# Shaping a Nanobody Interface for a Cro/CI Family Regulator

Target, a bacterial Cro/CI family transcriptional regulator: MNEIVRSRLGELLSQRAISKGLGITPQAVNQWFSKSVIPPRFVLQLCELTGWKVIPHEIRPDLYPSTDDGLPETLRGTSHAEQSEV

Starting nanobody: QVQLVESGGGLVQTGGSLRLSCAASGRTSDILEAGWFRQAPGKEREFVSSIFWHGGSTFYANSVKGRFTISRDNAKNTVYLQMNSLKAEDTAVYYCAADSLYSDDDELGDDADYWGQGTQVTVSS

In silico complex, binder last:
Amino acid sequence: MNEIVRSRLGELLSQRAISKGLGITPQAVNQWFSKSVIPPRFVLQLCELTGWKVIPHEIRPDLYPSTDDGLPETLRGTSHAEQSEV
Amino acid sequence: QVQLVESGGGLVQTGGSLRLSCAASGRTSDILEAGWFRQAPGKEREFVSSIFWHGGSTFYANSVKGRFTISRDNAKNTVYLQMNSLKAEDTAVYYCAADSLYSDDDELGDDADYWGQGTQVTVSS
Repeated sequence: MNEIVRSRLGELLSQRAISKGLGITPQAVNQWFSKSVIPPRFVLQLCELTGWKVIPHEIRPDLYPSTDDGLPETLRGTSHAEQSEV
Repeated sequence: QVQLVESGGGLVQTGGSLRLSCAASGRTSDILEAGWFRQAPGKEREFVSSIFWHGGSTFYANSVKGRFTISRDNAKNTVYLQMNSLKAEDTAVYYCAADSLYSDDDELGDDADYWGQGTQVTVSS
């Protein structure tokens, strides 16, 4: 993830809150922020923990290339039948 | 700017069940963690259970594990505490509490950002 996204994530949640919310050691969470890399299996859980204020595309665009990828149905824009015009 | 309103308290026999509800209103999308505390007469308020609002991870005090279940319905902005196998020692005022995103961000505790008014649970022997 880029530095802007990393900074926004740190403003939303402390590393302790992430550790508690995901059941991950504080050391592992610290390493994610040090390296600016979230492991694939935690991307959706982390985004959900933020209330989707940070989305999967922002964290791992290599795994979630569209802005709607990984979002719950309630947060997706128009359905799959109406694709983005851009 | 979050308001919490508890309901579902009452009188129940030992071994009985109650379901507490905590309805949240206001800026509920900013809630990070919500849960329940209780205070018996002459005792300090103690943690009972909590749940992450969006992630759904749950936590319980040892005294209630296996008997109480916390759950959420984010469409209704409501947290539930299902209390089974109730004992006289569960008699207390039960308070809903919540912390928000952007706050001091420690675990949900006595310094929670938001508190409800409390609902009385009385377990008769």

The site spans target helices and adjoining loops. It combines nonpolar Leu12, Leu13 and Leu49 with basic Arg16, Lys20 and Lys53 and acidic Glu11 and Glu48. Numbering is sequential along each chain, without an antibody scheme.

All structures, and all verdicts on whether binding strengthens, weakens or holds, are computed rather than measured. Each candidate carries substitutions in the best nanobody so far, called the incumbent.

## 1. Glu33→Gln + Phe52→Ile + Gly55→Asn

Binder Glu33 forms a salt bridge with target Lys20, Phe52 rests against target Lys20, Gly21 and Leu49, and Gly55 grazes target Glu48. What happens when all three change?

Result: The candidate underperforms badly in silico, with no reliable binding geometry. Losing both a charge pair and an aromatic surface may be responsible.

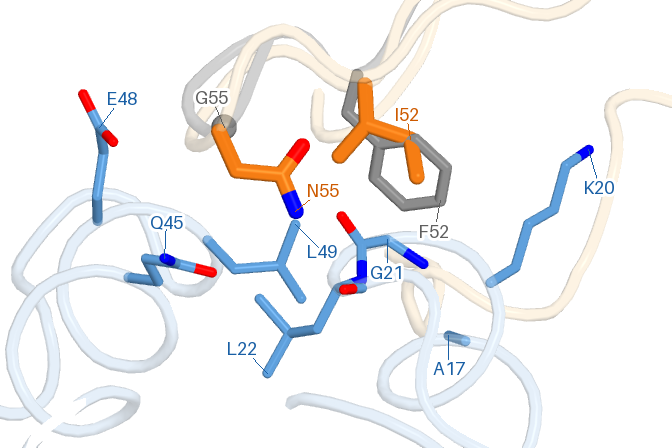
Phe52→Ile + Gly55→Asn overlaid on the incumbent's pose near target Lys20, Gly21, Glu48 and Leu49, with old side chains gray, new ones orange and target residues blue. Throughout, dashed lines are the polar contacts of just the one model drawn; only those that persist from model to model count as bonds in the text.

## 2. His54→Ile + Phe59→Ala

In CDR2, His54 contacts target Glu48, Leu49 and Gly51, while Phe59 leans on target Lys20. How do aliphatic replacements compare?

Result: They underperform by a wide margin in silico, and the nanobody cannot be placed with confidence. Either ring may supply packing that its replacement cannot.

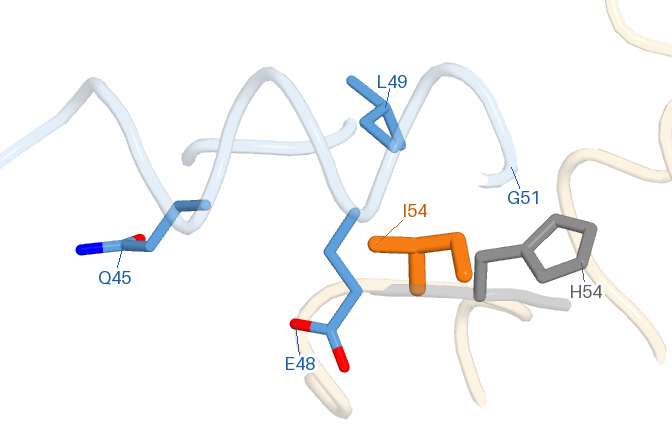
His54→Ile beside target Glu48, Leu49 and Gly51.

## 3. Leu32→Phe + Phe59→Ile + Leu108→Glu

Binder Leu32 touches target Leu13 and Leu49, Phe59 meets target Lys20, and Leu108 has no consistent partner. How does this combination fare?

Result: In silico it underperforms severely, leaving the pose uncertain. Crowding at the target leucines is possible, but no single substitution can be blamed.

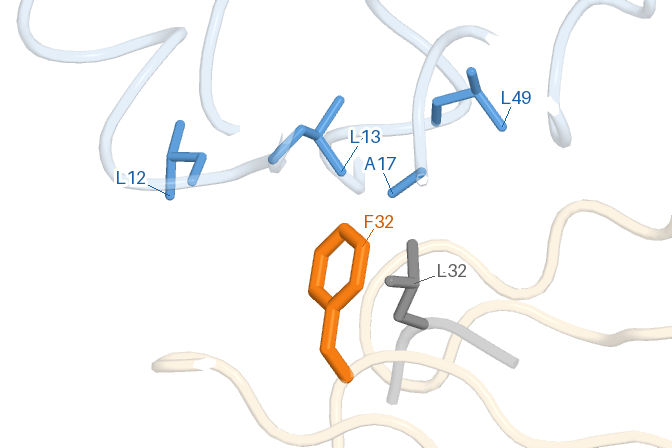
Leu32→Phe near target Leu12, Leu13 and Leu49.

## 4. Leu101→Asp + Asp105→Ala

In CDR3, Leu101 sits against target Leu12, Leu13, Thr50 and Lys53, and Asp105 touches and hydrogen-bonds to target Ser14. What does relocating the negative charge do?

Result: The candidate greatly underperforms in silico and yields no dependable complex. A carboxylate beside leucines is probably costly to desolvate, and alanine cannot make a side-chain hydrogen bond.

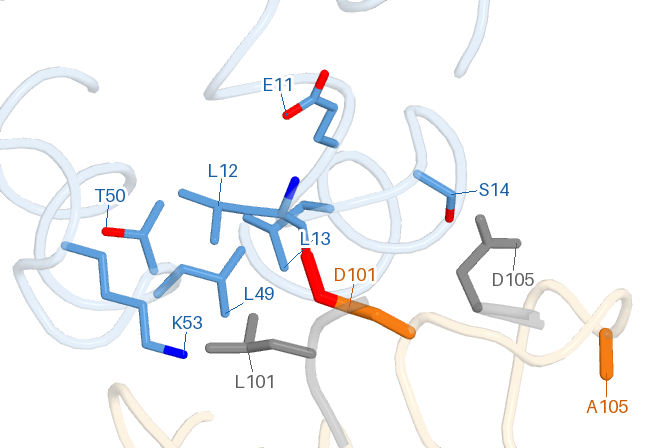
Leu101→Asp + Asp105→Ala with target Leu12, Leu13, Ser14, Thr50 and Lys53.

## 5. Gly55→Val

Gly55 in CDR2 only brushes target Glu48. What follows from adding a branched side chain?

Result: Valine strongly outperforms glycine in silico, and this candidate becomes the incumbent. Val55 nestles against target Glu48 and Leu49, probably burying surface that glycine leaves open. Elsewhere, binder Asp106 gains contact with target Arg16, while binder His54 loses target Leu49.

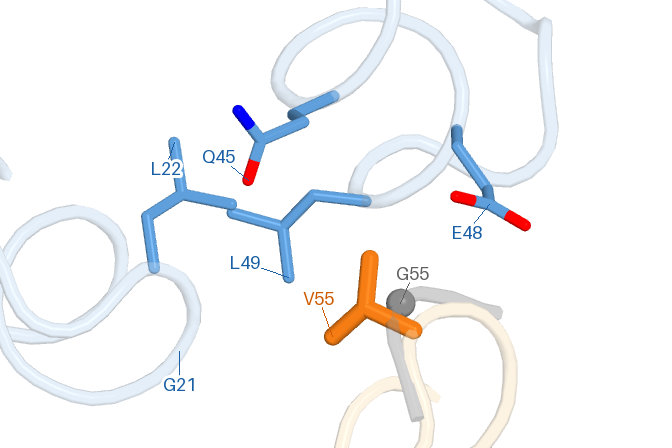
Gly55→Val beside target Glu48 and Leu49.

## 6. Tyr102→Ser + Glu107→Asp

Binder Tyr102 lies against target Glu11 and Leu12, sharing a backbone hydrogen bond with the latter. Binder Glu107 scarcely reaches target Lys20. How do shorter side chains compare?

Result: The candidate roughly ties in silico, so the incumbent stays. Ser102 keeps the backbone bond without the ring's packing, and binder Leu101 loses target Leu12. Asp107 forms salt bridges with target Arg16 and Lys20, so gains and losses may cancel.

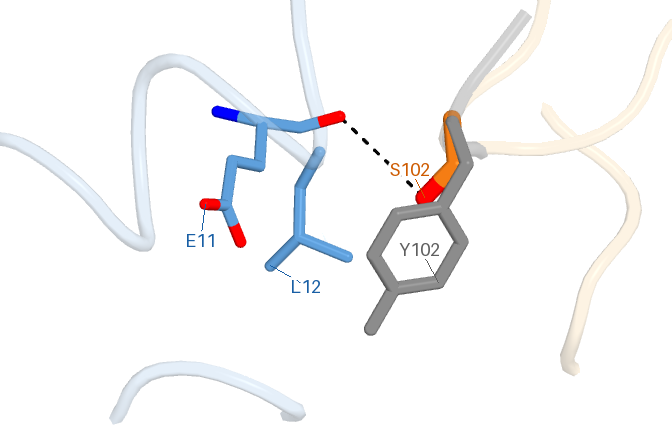
Tyr102→Ser next to target Glu11 and Leu12.

## 7. Val55→Phe

Binder Val55 contacts target Glu48 and Leu49. What is the effect of an aromatic ring here?

Result: Phenylalanine underperforms heavily in silico, and no trustworthy pose emerges. This substitution acts alone, suggesting that a broad, rigid ring fits poorly in this space.

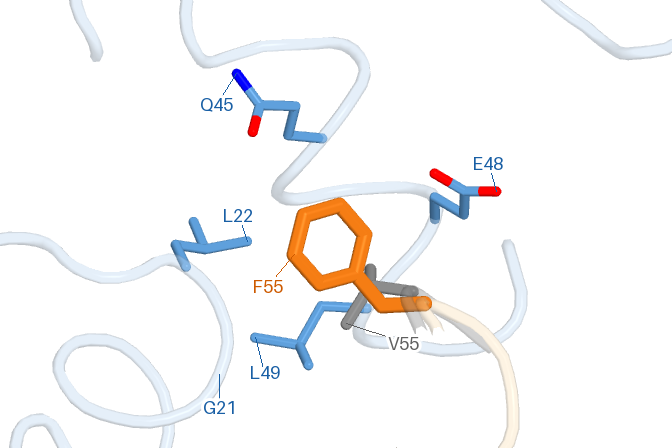
Val55→Phe overlaid on the incumbent's pose near target Leu22, Gln45, Glu48 and Leu49.

## 8. Ser50→Glu + Phe52→Ser + Val55→Arg

Binder Ser50 skims target Lys20, Phe52 covers target Lys20, Gly21 and Leu49, and Val55 meets target Glu48 and Leu49. How does a more polar CDR2 fare?

Result: It underperforms drastically in silico, with its placement unresolved. Replacing two hydrophobic partners of target Leu49 at once is a plausible cause.

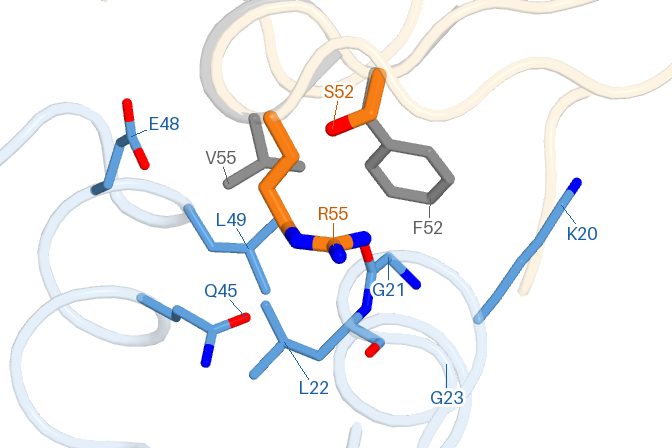
Phe52→Ser + Val55→Arg overlaid on the incumbent's pose by target Lys20, Gly21, Glu48 and Leu49.

## 9. Ser57→Thr

Ser57 in CDR2 hydrogen-bonds to the backbone of target Gly21. What does an extra methyl group do?

Result: Performance in silico is about level, and serine stays. Thr57 makes the same bond, suggesting that the shared hydroxyl is the useful feature.

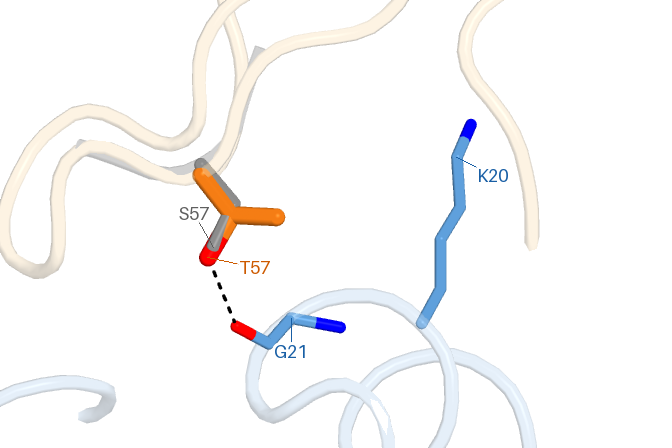
Ser57→Thr beside target Lys20 and Gly21.

## 10. Leu101→Tyr + Tyr102→Ser + Asp105→Asn

Binder Leu101 contacts target Leu12, Leu13, Thr50 and Lys53, Tyr102 engages target Glu11 and Leu12, and Asp105 now only grazes target Ser14. How does this reworked CDR3 compare?

Result: It outperforms the incumbent in silico and replaces it. Tyr101 lies against target Leu13, Leu49, Thr50 and Lys53 and hydrogen-bonds to the target backbone at Leu49 and Gly51. Ser102 bonds to the backbone of target Glu11 and Leu12, while Asn105 remains marginal.

At target Lys53, a bond from binder Ser29's backbone replaces binder Asp30's salt bridge, and binder Leu32 loses target Leu49. Tyrosine's blend of packing and hydrogen bonding may explain the gain, though its contribution is not isolated.

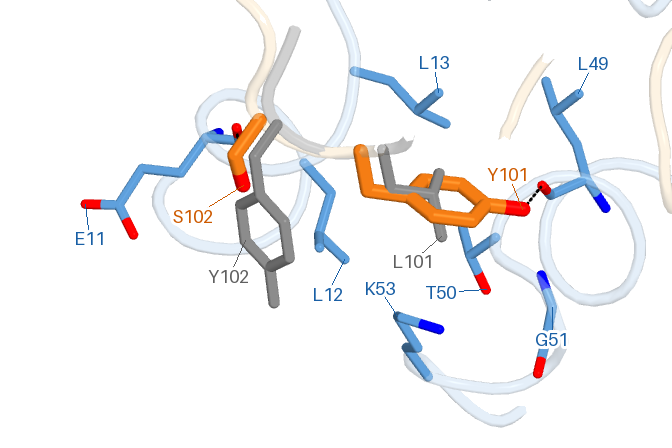
Leu101→Tyr + Tyr102→Ser among target Glu11, Leu12, Leu13, Leu49, Gly51 and Lys53.

## 11. Ser29→Asn + Ser102→Ile

Binder Ser29 bonds through its backbone to target Lys53, and Ser102 bonds to the backbone of target Glu11 and Leu12. What happens when both serines are replaced?

Result: The pair underperforms sharply in silico, giving no credible docking geometry. Branched isoleucine might disturb backbone pairing that both serine and tyrosine permit, although Asn29 could also be responsible.

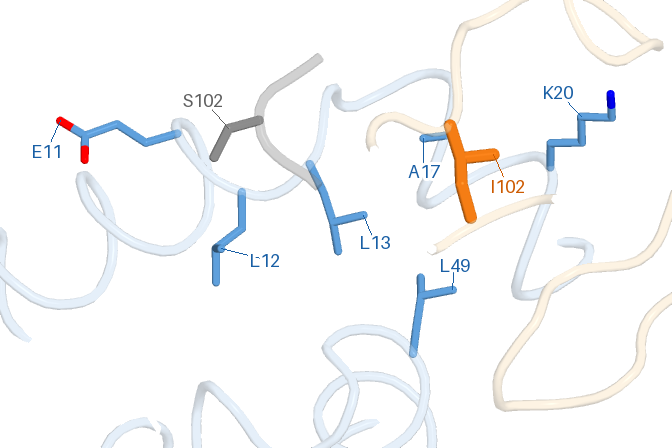
Ser102→Ile overlaid on the incumbent's pose near target Glu11, Leu12 and Leu13.

## 12. Ser29→Asn + Ser57→Tyr + Asp106→Glu

Binder Ser29 and Ser57 hydrogen-bond to target Lys53 and Gly21, respectively, and binder Asp106 touches target Arg16. What does enlarging all three do?

Result: In silico the candidate underperforms markedly, and its contacts cannot be assigned. Tyrosine probably cannot place its hydroxyl where serine and threonine do, but the other substitutions cloud that reading.

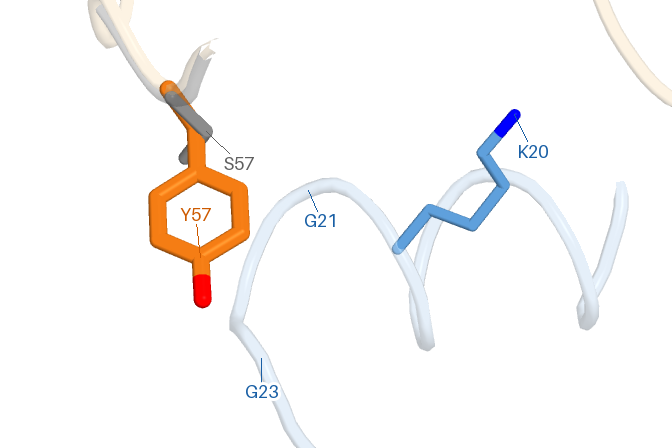
Ser57→Tyr beside target Lys20, Gly21 and Gly23.

## 13. Phe52→Tyr + Tyr101→Arg + Asp106→Asn

Binder Phe52 covers target Lys20, Gly21 and Leu49, Tyr101 engages target Leu13, Leu49 through Gly51, and Lys53, and Asp106 meets target Arg16. How does this trio fare?

Result: It underperforms steeply in silico, without a convincing pose. Adding a positive charge and removing a negative one may suit this basic surface poorly.

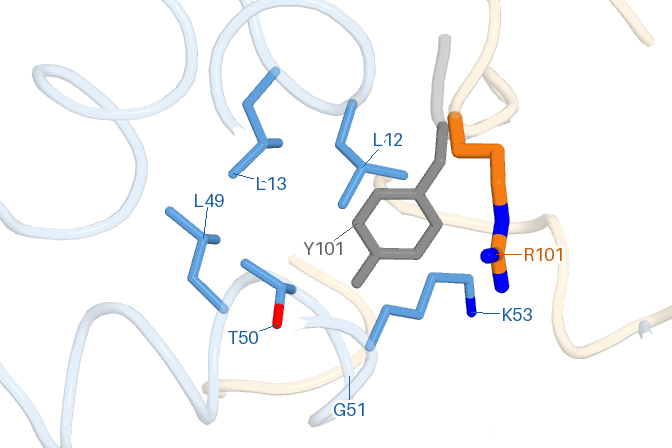
Tyr101→Arg overlaid on the incumbent's pose by target Leu13, Leu49, Thr50 and Lys53.

## 14. Phe59→Val

Phe59 in CDR2 rests on target Lys20. How does a smaller hydrophobic residue compare?

Result: Valine underperforms in silico. It makes no lasting contact, and binder Glu33 loses its salt bridge to target Lys20, although binder Ser57 gains packing against target Gly21. The ring may hold the lysine in position for charge pairing.

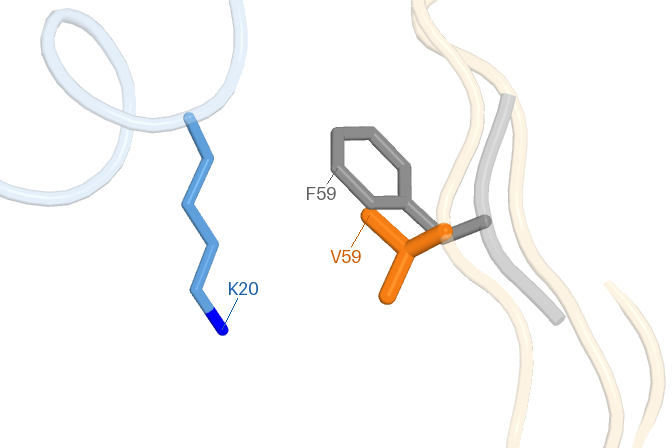
Phe59→Val next to target Lys20.

## 15. His54→Tyr + Glu107→Asp

Binder His54 touches target Glu48 and Gly51, and Glu107 now forms a salt bridge with target Arg16. What comes of a larger ring and a shorter acid?

Result: Together they outperform the incumbent in silico and are carried forward. Tyr54 keeps histidine's partners, while Asp107 bridges both target Arg16 and Lys20. Binder Ser102 trades its bond to target Glu11 for backbone pairing with target Leu13, and binder Ser103 pairs with Glu11 instead. Binder Asp106 loses its packing against Arg16. The extra charge pair and backbone bonds may help, but neither substitution earns sole credit.

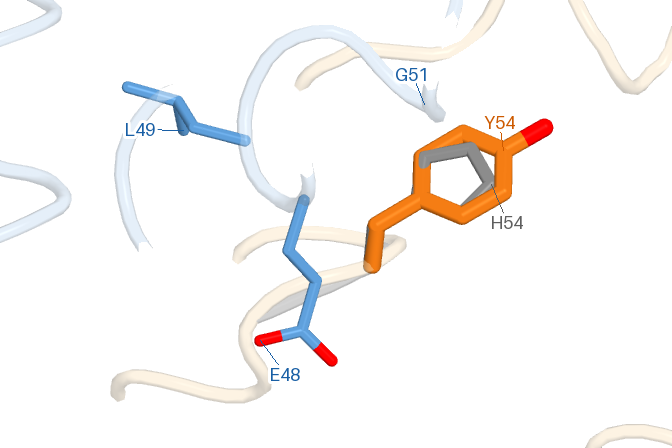
His54→Tyr beside target Glu48, Leu49 and Gly51.

## 16. Val55→Lys + Asn105→Tyr

Binder Val55 contacts target Glu48 and Leu49, and Asn105 bonds through its backbone to target Ser14. What do longer side chains bring?

Result: The candidate about matches the incumbent in silico and is not adopted. Lys55 lies along target Leu22, Gln45 and Leu49. Tyr105 keeps the backbone bond, touches target Arg16, Ala17 and Lys20, and hydrogen-bonds to that lysine. Losses may offset this, including binder Tyr54's contact with target Glu48 and binder Asp106's salt bridge with target Arg16.

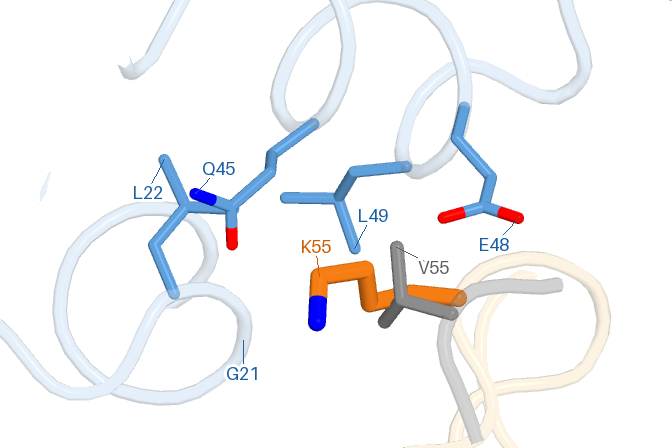
Val55→Lys near target Leu22, Gln45, Glu48 and Leu49.

## What this target wants from a binder

Candidate 15 is the best overall and far outperforms the starting design in silico: QVQLVESGGGLVQTGGSLRLSCAASGRTSDILEAGWFRQAPGKEREFVSSIFWYVGSTFYANSVKGRFTISRDNAKNTVYLQMNSLKAEDTAVYYCAADSYSSDNDDLGDDADYWGQGTQVTVSS

It carries His54→Tyr + Gly55→Val + Leu101→Tyr + Tyr102→Ser + Asp105→Asn + Glu107→Asp.

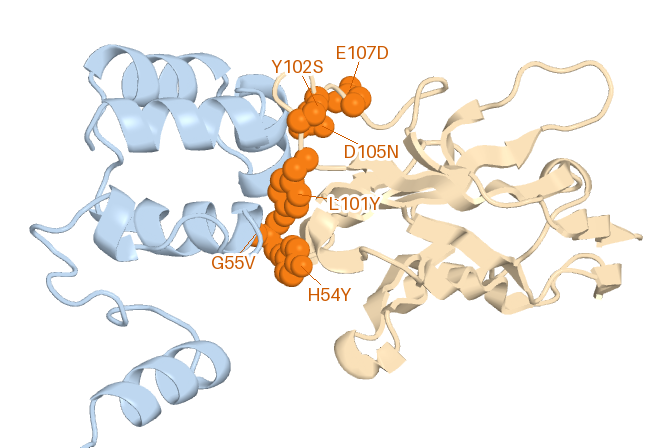
The final complex, with the target pale blue, the binder pale orange and side chains that differ from the start as orange spheres.

The predictions favor hydrophobic cover around target Leu13 and Leu49, supplied by binder Leu32, Phe52, Val55 and Tyr101, with a ring at position 54 alongside. Val55 is the only gain traced to a single substitution.

They also favor hydrogen bonds to the target backbone, from Tyr101, a small hydroxyl residue at 57, and the main chain at 102 and 103. Acidic binder residues at 33, 106 and 107 complement target Arg16 and Lys20, with Phe59 supporting the lysine.

The clearest choices to avoid are phenylalanine at 55 and valine at 59, each of which weakens predicted binding alone. Combined substitutions argue, less firmly, against a charge at 101 or replacing Phe52.